Side-chain changes in a minibinder against a Fido domain protein

The target, a Fido domain-containing protein from Actinomycetota (possibly just one domain of it): MTATPIYYLTMADLRAIASDVVGEYIVRDPGLLASAVARPQTTVFGADAYSTEWDKAGALLHSNAKNHPLIDGNKRLAIAAGMIFLARNGIDIADLDEDLAYDMMIAVASSELDEVADIAEQLRKVLGHGSRGSST

The starting design, an 87-residue minibinder: MKKLKDMTVDELKDFAVKKMGGQGNSMLEFLPGPKEYQLIPLYVYFIVQFFDGKSKGLLTKEEEKENKQIAKELKPILKERLKKARQ

Backbone model:
């Protein structure tokens, strides 16, 4: 009945994801890659800076899409890592709306969608979880 | 001519590894939980091929088309099996 500890992707995990979804990727800045993988577990005064799995996935996605740790494939890495993080922590990702996901990633890359909380909210919608409760 | 919907998890993983050129084994085994959860990185691999349209240098045009079709077929399979696995 107690909460299951959150699994955080490691650097090895992120590199494996990049290899699978980008192929022969080229790391532009390994420090940015390390920062992206660490961001979901950031704490402030002993509390998580990103409190929900959705906020954590949003932070991971934002860092990879915006800071460009790779020469190419950063958007693909960002969405893949975010989805795998969510799924690894028990969130159902099978209802992905491909068009909404594409639009979200373009908006993140162009800074139209730039706040982690807003990215997390959009990610809920993209994966079919909705932003509000529904009784239907 | 076995359809994806009729494959076991192990058969789907083997199918996906062959599509990845025998190199994509690393993602498919690290997700703990019900065995059906191993379909998640498999689904994610194929779905992100839509994302940038024709992936630059990643796959041939024929491979991109095939991966898009695979992702389309995997979506209902993943949804159904994960729903059952979570019950």
């Amino acid at each position: 009945m107690t909460a299951t500890p959150i699994y955080y992707l490691t650097m090895a995990d992120l590199r494996a994801i990049a290899s699978d979804v980008v192929g022969e990727y080229i790391v532009r800045d390994p420090g940015l890659l390390a920062s992206a993988v660490a961001r979901p577990q950031t704490t402030v005064f002993g509390a998580d800076a990103y409190s929900t799995e959705w906020d954590k996935a949003g932070a991971l996605l934002h860092s990879n899409a915006k800071n460009h740790p790779l020469i190419d494939g950063n958007k693909r890495l960002a969405i893949a890592a975010g989805m795998i993080f969510l799924a690894r922590n028990g969130i159902d990702i099978a209802d992905l709306d491909e068009d909404l996901a594409y639009d979200m990633m373009i908006a993140v890359a162009s800074s139209e969608l730039d706040e982690v909380a807003d990215i997390a909210e959009q990610l809920r919608k993209v994966l079919g979880h909705g932003s509000r409760g529904s009784s239907t | 001519m076995k359809k994806l919907k009729d494959m076991t998890v192990d058969e789907l993983k083997d199918f996906a590894v062959k599509k990845m050129g025998g190199q994509g084994n690393s993602m498919l085994e690290f997700l703990p939980g019900p065995k059906e959860y191993q379909l998640i990185p498999l689904y994610v691999y194929f779905i992100v091929q839509f994302f940038d349209g024709k992936s630059k240098g990643l796959l041939t045009k024929e491979e991109e088309k095939e991966n898009k079709q695979i992702a389309k077929e995997l979506k209902p399979i993943l949804k159904e099996r994960l729903k059952k696995a979570r019950q």

The site is mostly helical. On the target, Ile17, Val21, Ala80, Met83, Ile84 and Ala87 form a nonpolar surface, which extends to a loop carrying Ile93, Ala94 and Leu96 and a helix carrying Ala101, Tyr102 and Met105. Charged target residues at the site include Asp20, Arg76, Arg88, Asp95 and Glu98. The binder lays helix 3 across this surface, with helix 2 near target Ile17 and helix 4 along the loop.

All structures and outcomes here are computed predictions, and none has been checked by experiment. Each candidate is made from, and compared with, the best design so far, called the template. Its changes are carried forward only if it replaces that template.

1. Y43I is predicted to bind worse than the starting design. Binder Tyr43, in helix 3, only grazes target Met83, Ile93, Ala94 and Leu96. Isoleucine settles against target Ile93, but binder Leu31 loses contact with target Arg88. A flat ring may suit this space better than a shorter, branched side chain.

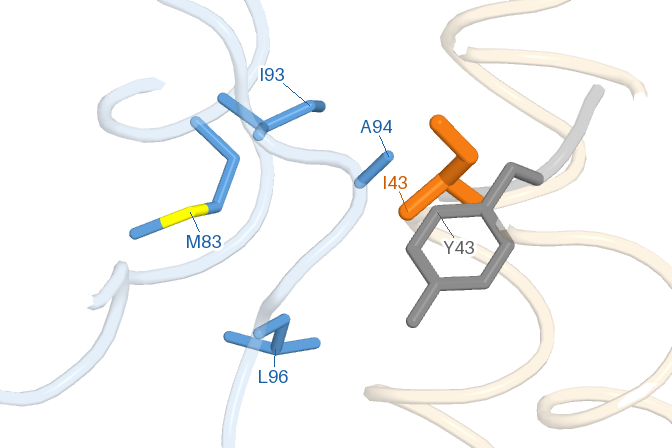
Y43I beside target Met83, Ile93, Ala94 and Leu96, with the old side chain gray, the new one orange and target residues blue. These views use one predicted model apiece and draw its polar contacts as dashes; the discussion ignores those that don't recur across predictions.

2. M27I, Y45A and L58Y together leave predicted binding about the same. In the binder, position 27 in helix 2 gives up target Ile17, position 45 in helix 3 loosens against target Asp20, and loop position 58 leaves target Val22. Either these contacts matter little, or gains such as binder Phe30 meeting target Ala16 offset them.

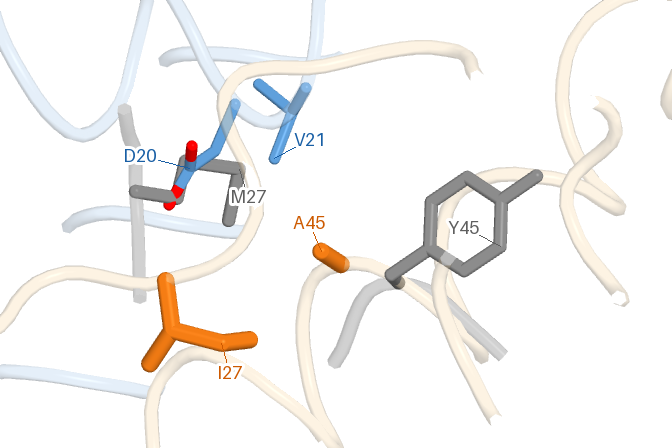
M27I and Y45A near target Asp20 and Val21, with the old binder laid onto the new pose.

3. V44A with R86S comes out behind in the prediction. Binder Val44, in helix 3, rests on target Ala80, Met83 and Ile84, and the smaller alanine no longer reaches Met83. In helix 4, serine loses the hydrogen bond from binder Arg86 to the backbone of target Ile91. Either shortening could be responsible.

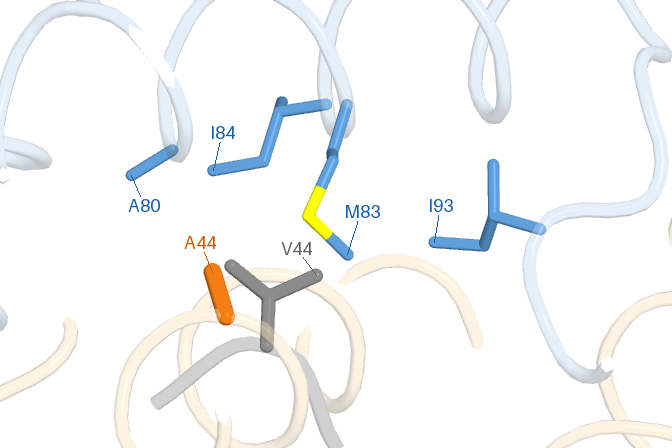
V44A among target Ala80, Met83, Ile84 and Ile93.

4. S26T with Y45G is about level with the template by the score. Binder Thr26, in helix 2, hydrogen-bonds to target Asp20, which serine only brushed, while glycine removes the ring that lay against that aspartate. Binder Tyr45 has again been removed without an evident net cost, suggesting that it is dispensable.

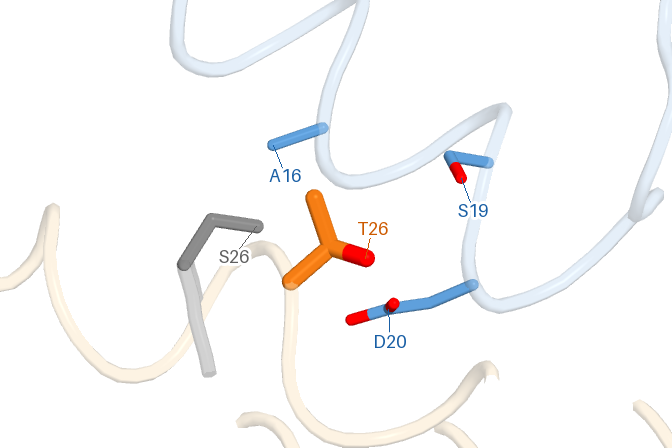
S26T near target Ala16, Ser19 and Asp20.

5. The Y43R candidate is expected to be a weaker binder. In place of tyrosine's light contacts, arginine hydrogen-bonds to the backbone of target Ala94 and Leu96 and forms a salt bridge with target Glu98. However, binder Val44, Tyr45 and Ile47 lose their packing against target Met83, Asp20 and Glu98, respectively. The new polar bonds probably fail to repay the disturbance along helix 3 and the cost of taking a charge out of water.

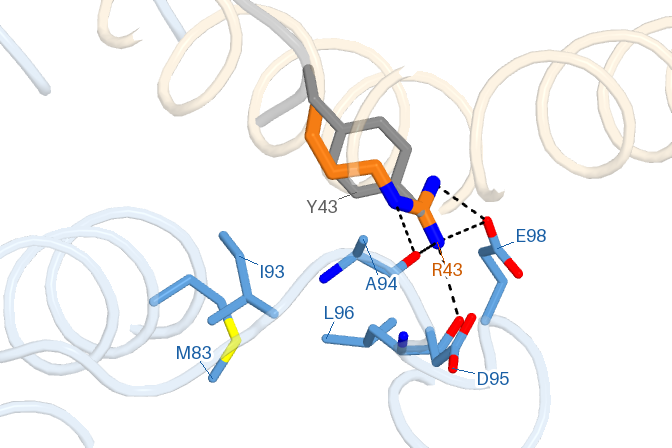
Y43R with target Met83, Ile93, Ala94, Asp95, Leu96 and Glu98.

6. With I40R, predicted binding is far weaker. Binder Ile40, in helix 3, sits against the small, nonpolar target Ala87. A long, charged side chain may not fit there, but the altered binder cannot be placed reliably, so no new contacts are available to confirm this.

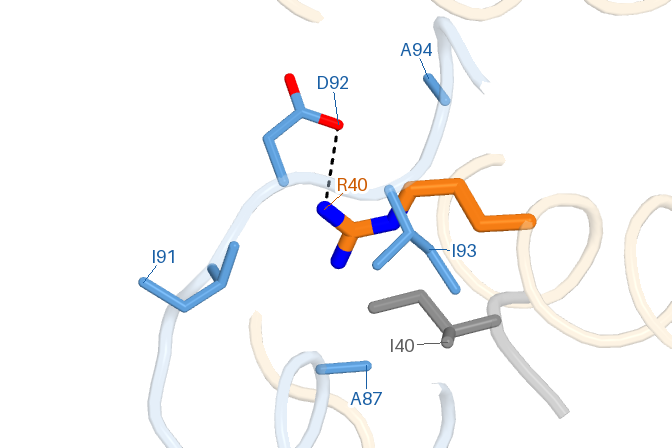
I40R with target Ala87, Ile91, Asp92, Ile93 and Ala94.

7. The combination of I47V, F51Y and K79E is inferior by the score. In helix 3, binder Val47 scarcely reaches target Leu96 and Glu98, where isoleucine packed. Binder Tyr51 gains a hydrogen bond to the backbone of target Glu98 but abandons target Ala101 and Met105. In helix 4, reversing the charge of binder Lys79 removes its salt bridge with target Asp95. Each loss is a plausible contributor.

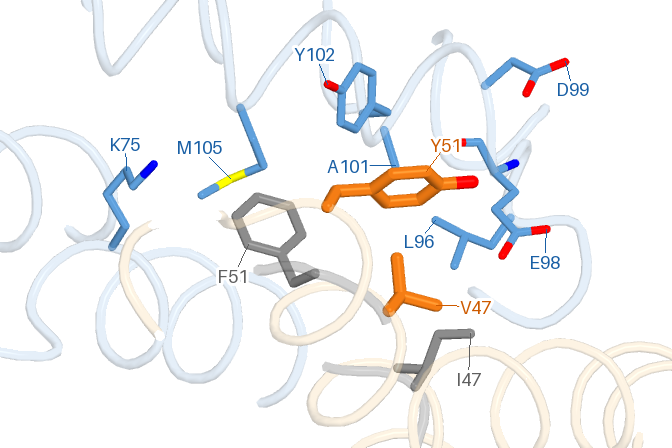
F51Y and I47V with target residues including Leu96, Glu98, Ala101, Tyr102 and Met105.

8. K79Y with R86L is predicted to bind worse. Both changes remove positive charge from helix 4. Binder Tyr79 still lies against target Ala94 but cannot form the salt bridge to target Asp95, and binder Leu86 loses the hydrogen bond to target Ile91. Binder Lys75 also releases the backbone of target Leu96. This acidic loop seems to prefer basic partners on helix 4.

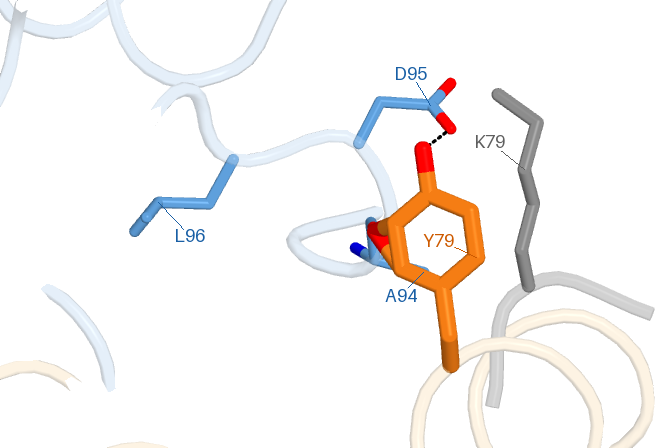
K79Y beside target Ala94, Asp95 and Leu96.

9. M27S with F51L comes out far ahead in the prediction and becomes the template. Binder position 27 trades contact with target Ile17 for contact with target Ala16 and a hydrogen bond to target Asp20. Binder Leu51 keeps phenylalanine's partners, target Ala101, Tyr102 and Met105, perhaps fitting them more comfortably with less bulk. Binder Phe30 also gains target Asp13 and Ala16, and binder Lys54 gains target Tyr102. This comparison cannot divide the credit between the changes.

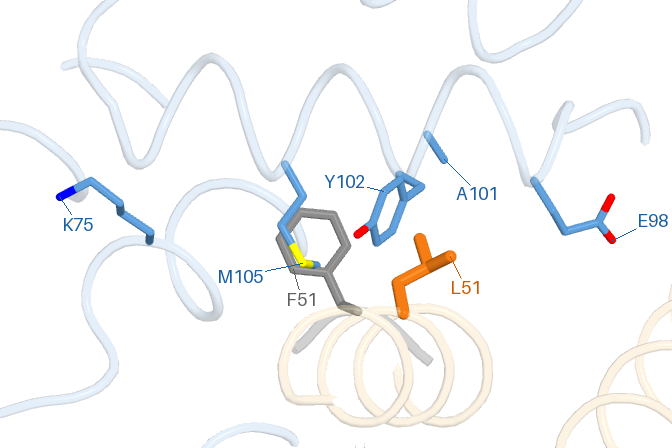
F51L with target Lys75, Glu98, Ala101, Tyr102 and Met105.

10. S27M with Y43F is predicted to bind better, and both changes are kept. Binder Met27 regains target Ile17 and gives up serine's hydrogen bond. Binder Tyr43 touched target Ile93 in the template, while phenylalanine packs against target Leu96 as well, plausibly because a ring without a hydroxyl suits these nonpolar neighbors. Binder Ser27 is evidently not essential, which hints that F51L mattered in the preceding gain.

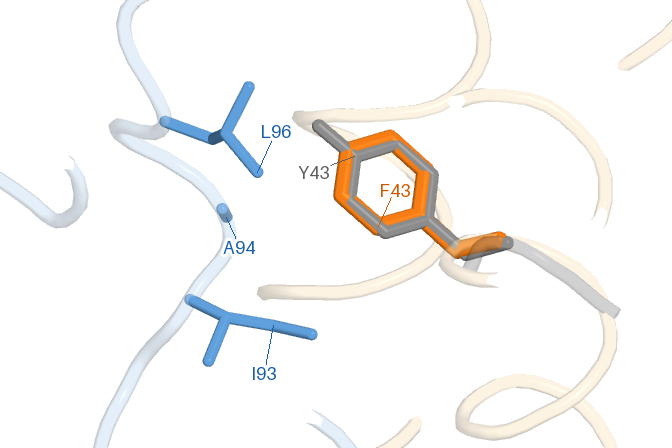
Y43F beside target Ile93, Ala94 and Leu96.

11. V44M with V48Q gives much weaker predicted binding. Both helix 3 valines touched target Ala80, and neither replacement does. Binder Met44 reaches toward target Ile93, while binder Gln48 stays against target Val21 and Arg76. The center of the site probably needs compact, nonpolar side chains, whereas both replacements are longer and glutamine is polar.

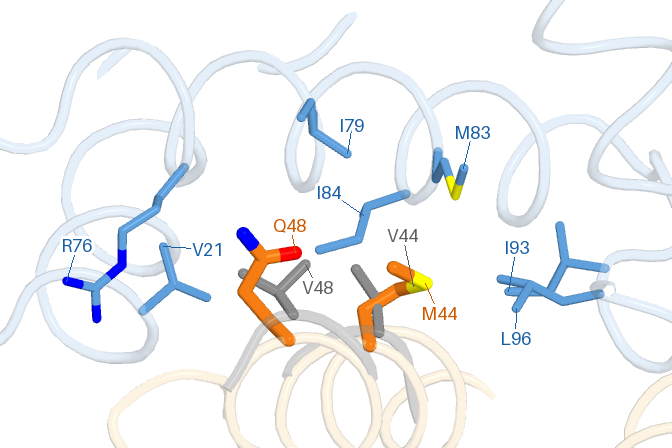
V44M and V48Q with target residues including Val21, Arg76, Met83, Ile84 and Ile93.

12. F30I is superior by the score and is carried forward. In the template, binder Phe30 in helix 2 has no stable contact with the target. Isoleucine nestles among target Asp13, Ile17 and Ile84, and its backbone hydrogen-bonds to target Arg88. Binder Asn25 and Ser26 gain backbone hydrogen bonds to target Asp20, although binder Pro32 and Tyr37 lose some contacts. The smaller side chain appears to let helix 2 seat itself differently.

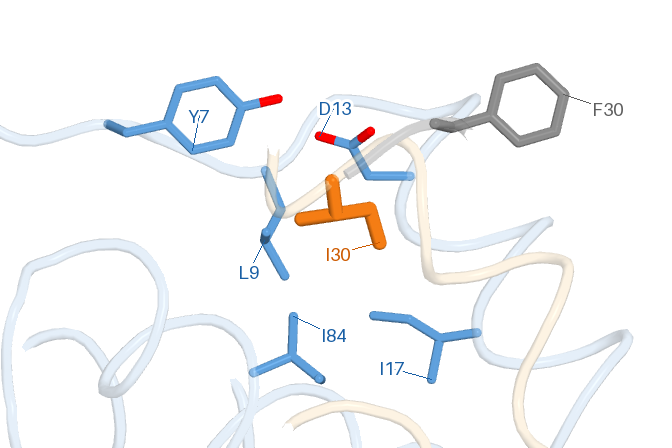
F30I with target Tyr7, Leu9, Asp13, Ile17 and Ile84, the old binder laid onto the new pose.

13. L31F with S55E makes little difference to predicted binding, so the template stays. In the loop after helix 2, binder Phe31 keeps leucine's contacts with target Ala87 and Arg88 and adds target Ile84. In helix 3, binder Glu55 lies against target Met105, which serine only skimmed. Added contact does not by itself ensure a better prediction.

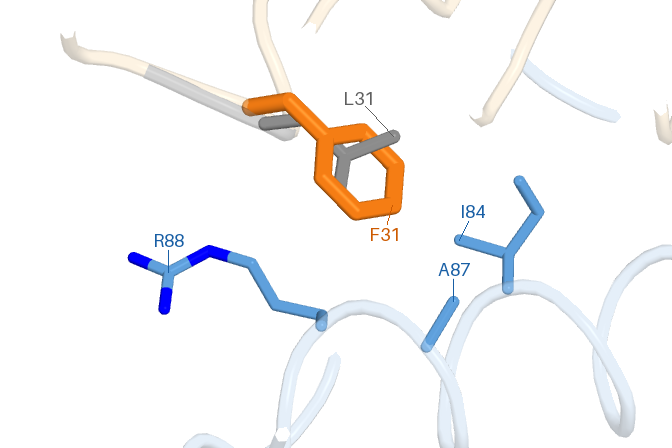
L31F beside target Ile84, Ala87 and Arg88.

14. The candidate with K68R and K75R is expected to be a weaker binder. Both helix 4 positions keep their salt bridges, to target Asp99 and Glu98 respectively. Binder Arg68 loses packing against target Glu98, while binder Arg75 adds a hydrogen bond to the backbone of target Ala94. Farther away, binder Ser26 and Ile30 lose hydrogen bonds to target Asp20 and Arg88. The bulkier arginines may shift the binder even though charge is conserved.

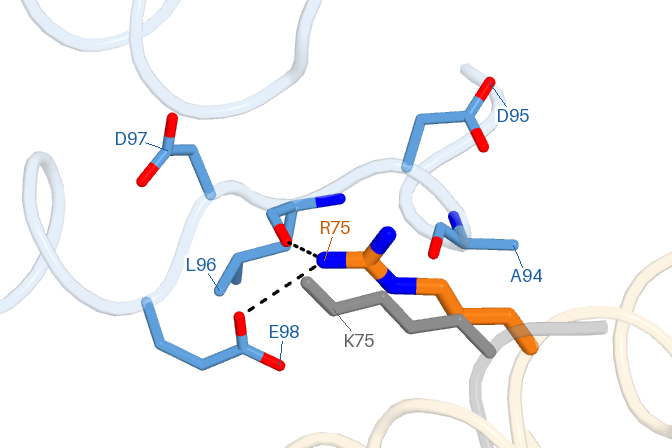
Binder K75R along target Ala94, Asp95, Leu96, Asp97 and Glu98.

15. N25D with I30Q falls behind in the prediction. Binder Asn25, in a loop, made a backbone hydrogen bond to target Asp20, and aspartate instead brings a like charge close to it. Binder Gln30 holds none of isoleucine's contacts with target Asp13, Ile17, Ile84 and Arg88. Repulsion and lost nonpolar packing may both contribute.

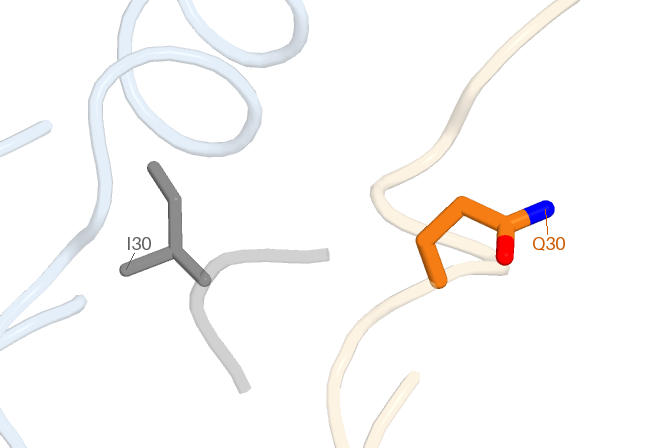
I30Q, with the old binder laid onto the new pose and no target residue near enough to draw.

16. F43I with K56W is predicted to bind far worse. Binder Ile43 still touches target Ile93 and Leu96 and adds target Ala94. In helix 3, tryptophan removes the positive charge of binder Lys56 from beside target Arg76 but finds no lasting contact. Binder Val48 and Leu51 lose target Ala80 and Ala101, respectively, suggesting a poorly seated helix. The result agrees with a preference for a ring at position 43, though tryptophan may share the blame.

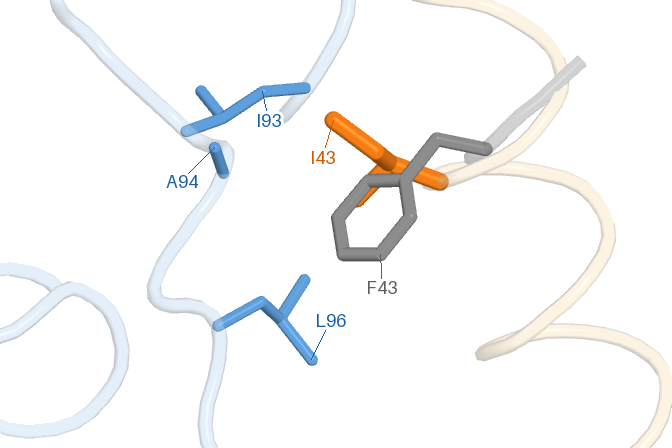
F43I beside target Ile93, Ala94 and Leu96.

17. With G24L, L31F and S55E, predicted binding is stronger, and all three changes are kept. Binder Phe31 again adds target Ile84, and binder Glu55 now rests on target Tyr102 and Met105. Only G24L separates this design from candidate 13, so it makes the difference in this setting. Its own contacts do not explain why, since leucine, like glycine, only grazes target Asp20. It may restrict the flexible loop, where neighboring binder Gln23 gains hydrogen bonds to target Ser19 and Asp20.

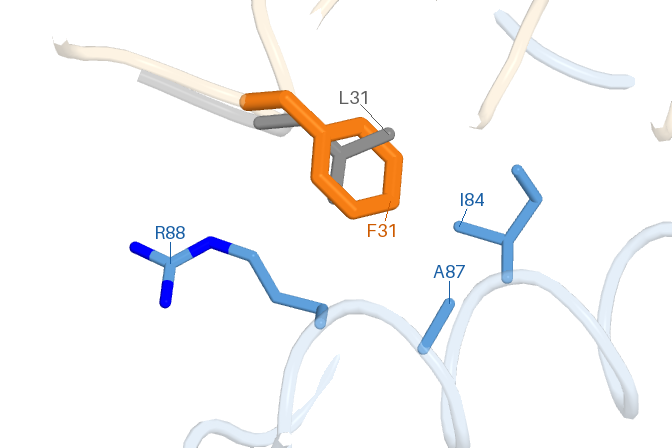
L31F with target Ile84, Ala87 and Arg88.

Candidate 17 is the best design overall and is predicted to bind far better than the start, with a confidently modelled interface. It differs from the start by G24L, F30I, L31F, Y43F, F51L and S55E.

Its sequence: MKKLKDMTVDELKDFAVKKMGGQLNSMLEIFPGPKEYQLIPLFVYFIVQFLDGKEKGLLTKEEEKENKQIAKELKPILKERLKKARQ

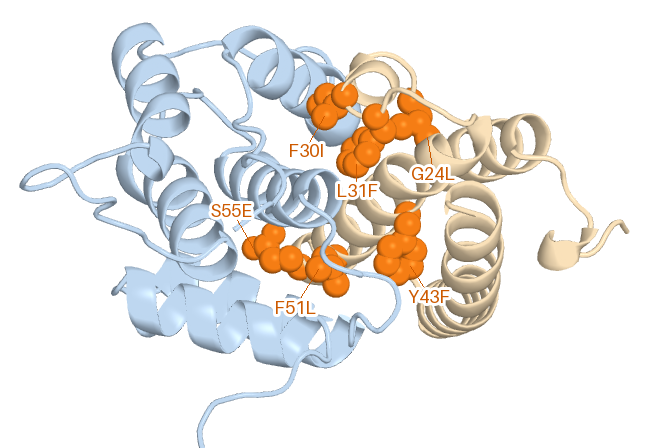
The whole final complex, with the target pale blue, the binder pale orange and side chains that differ from the start as orange spheres.

For this target, the predictions favor a closely fitted, nonpolar face on binder helix 3. That means valines at 44 and 48 over target Ala80, isoleucine at 47 against target Leu96, and leucine at 51 against target Ala101, Tyr102 and Met105. Binder position 43 does best with an aromatic ring and position 40 with isoleucine rather than arginine, while position 45 appears tolerant.

Around that face, they favor isoleucine at binder position 30 against target Ile17 and Ile84, and leucine over glycine at 24, at least alongside binder Phe31 and Glu55. On helix 4 they favor keeping lysines at 68, 75 and 79 opposite the target's acidic residues. Designs fare worse in the prediction when they put arginine into the nonpolar face, lengthen the central valines, strip positive charge from helix 4, or combine a polar residue at 30 with an acid beside target Asp20. Several of these preferences rest on changes made together, so the firmest are those at binder positions 24, 30, 40 and 43.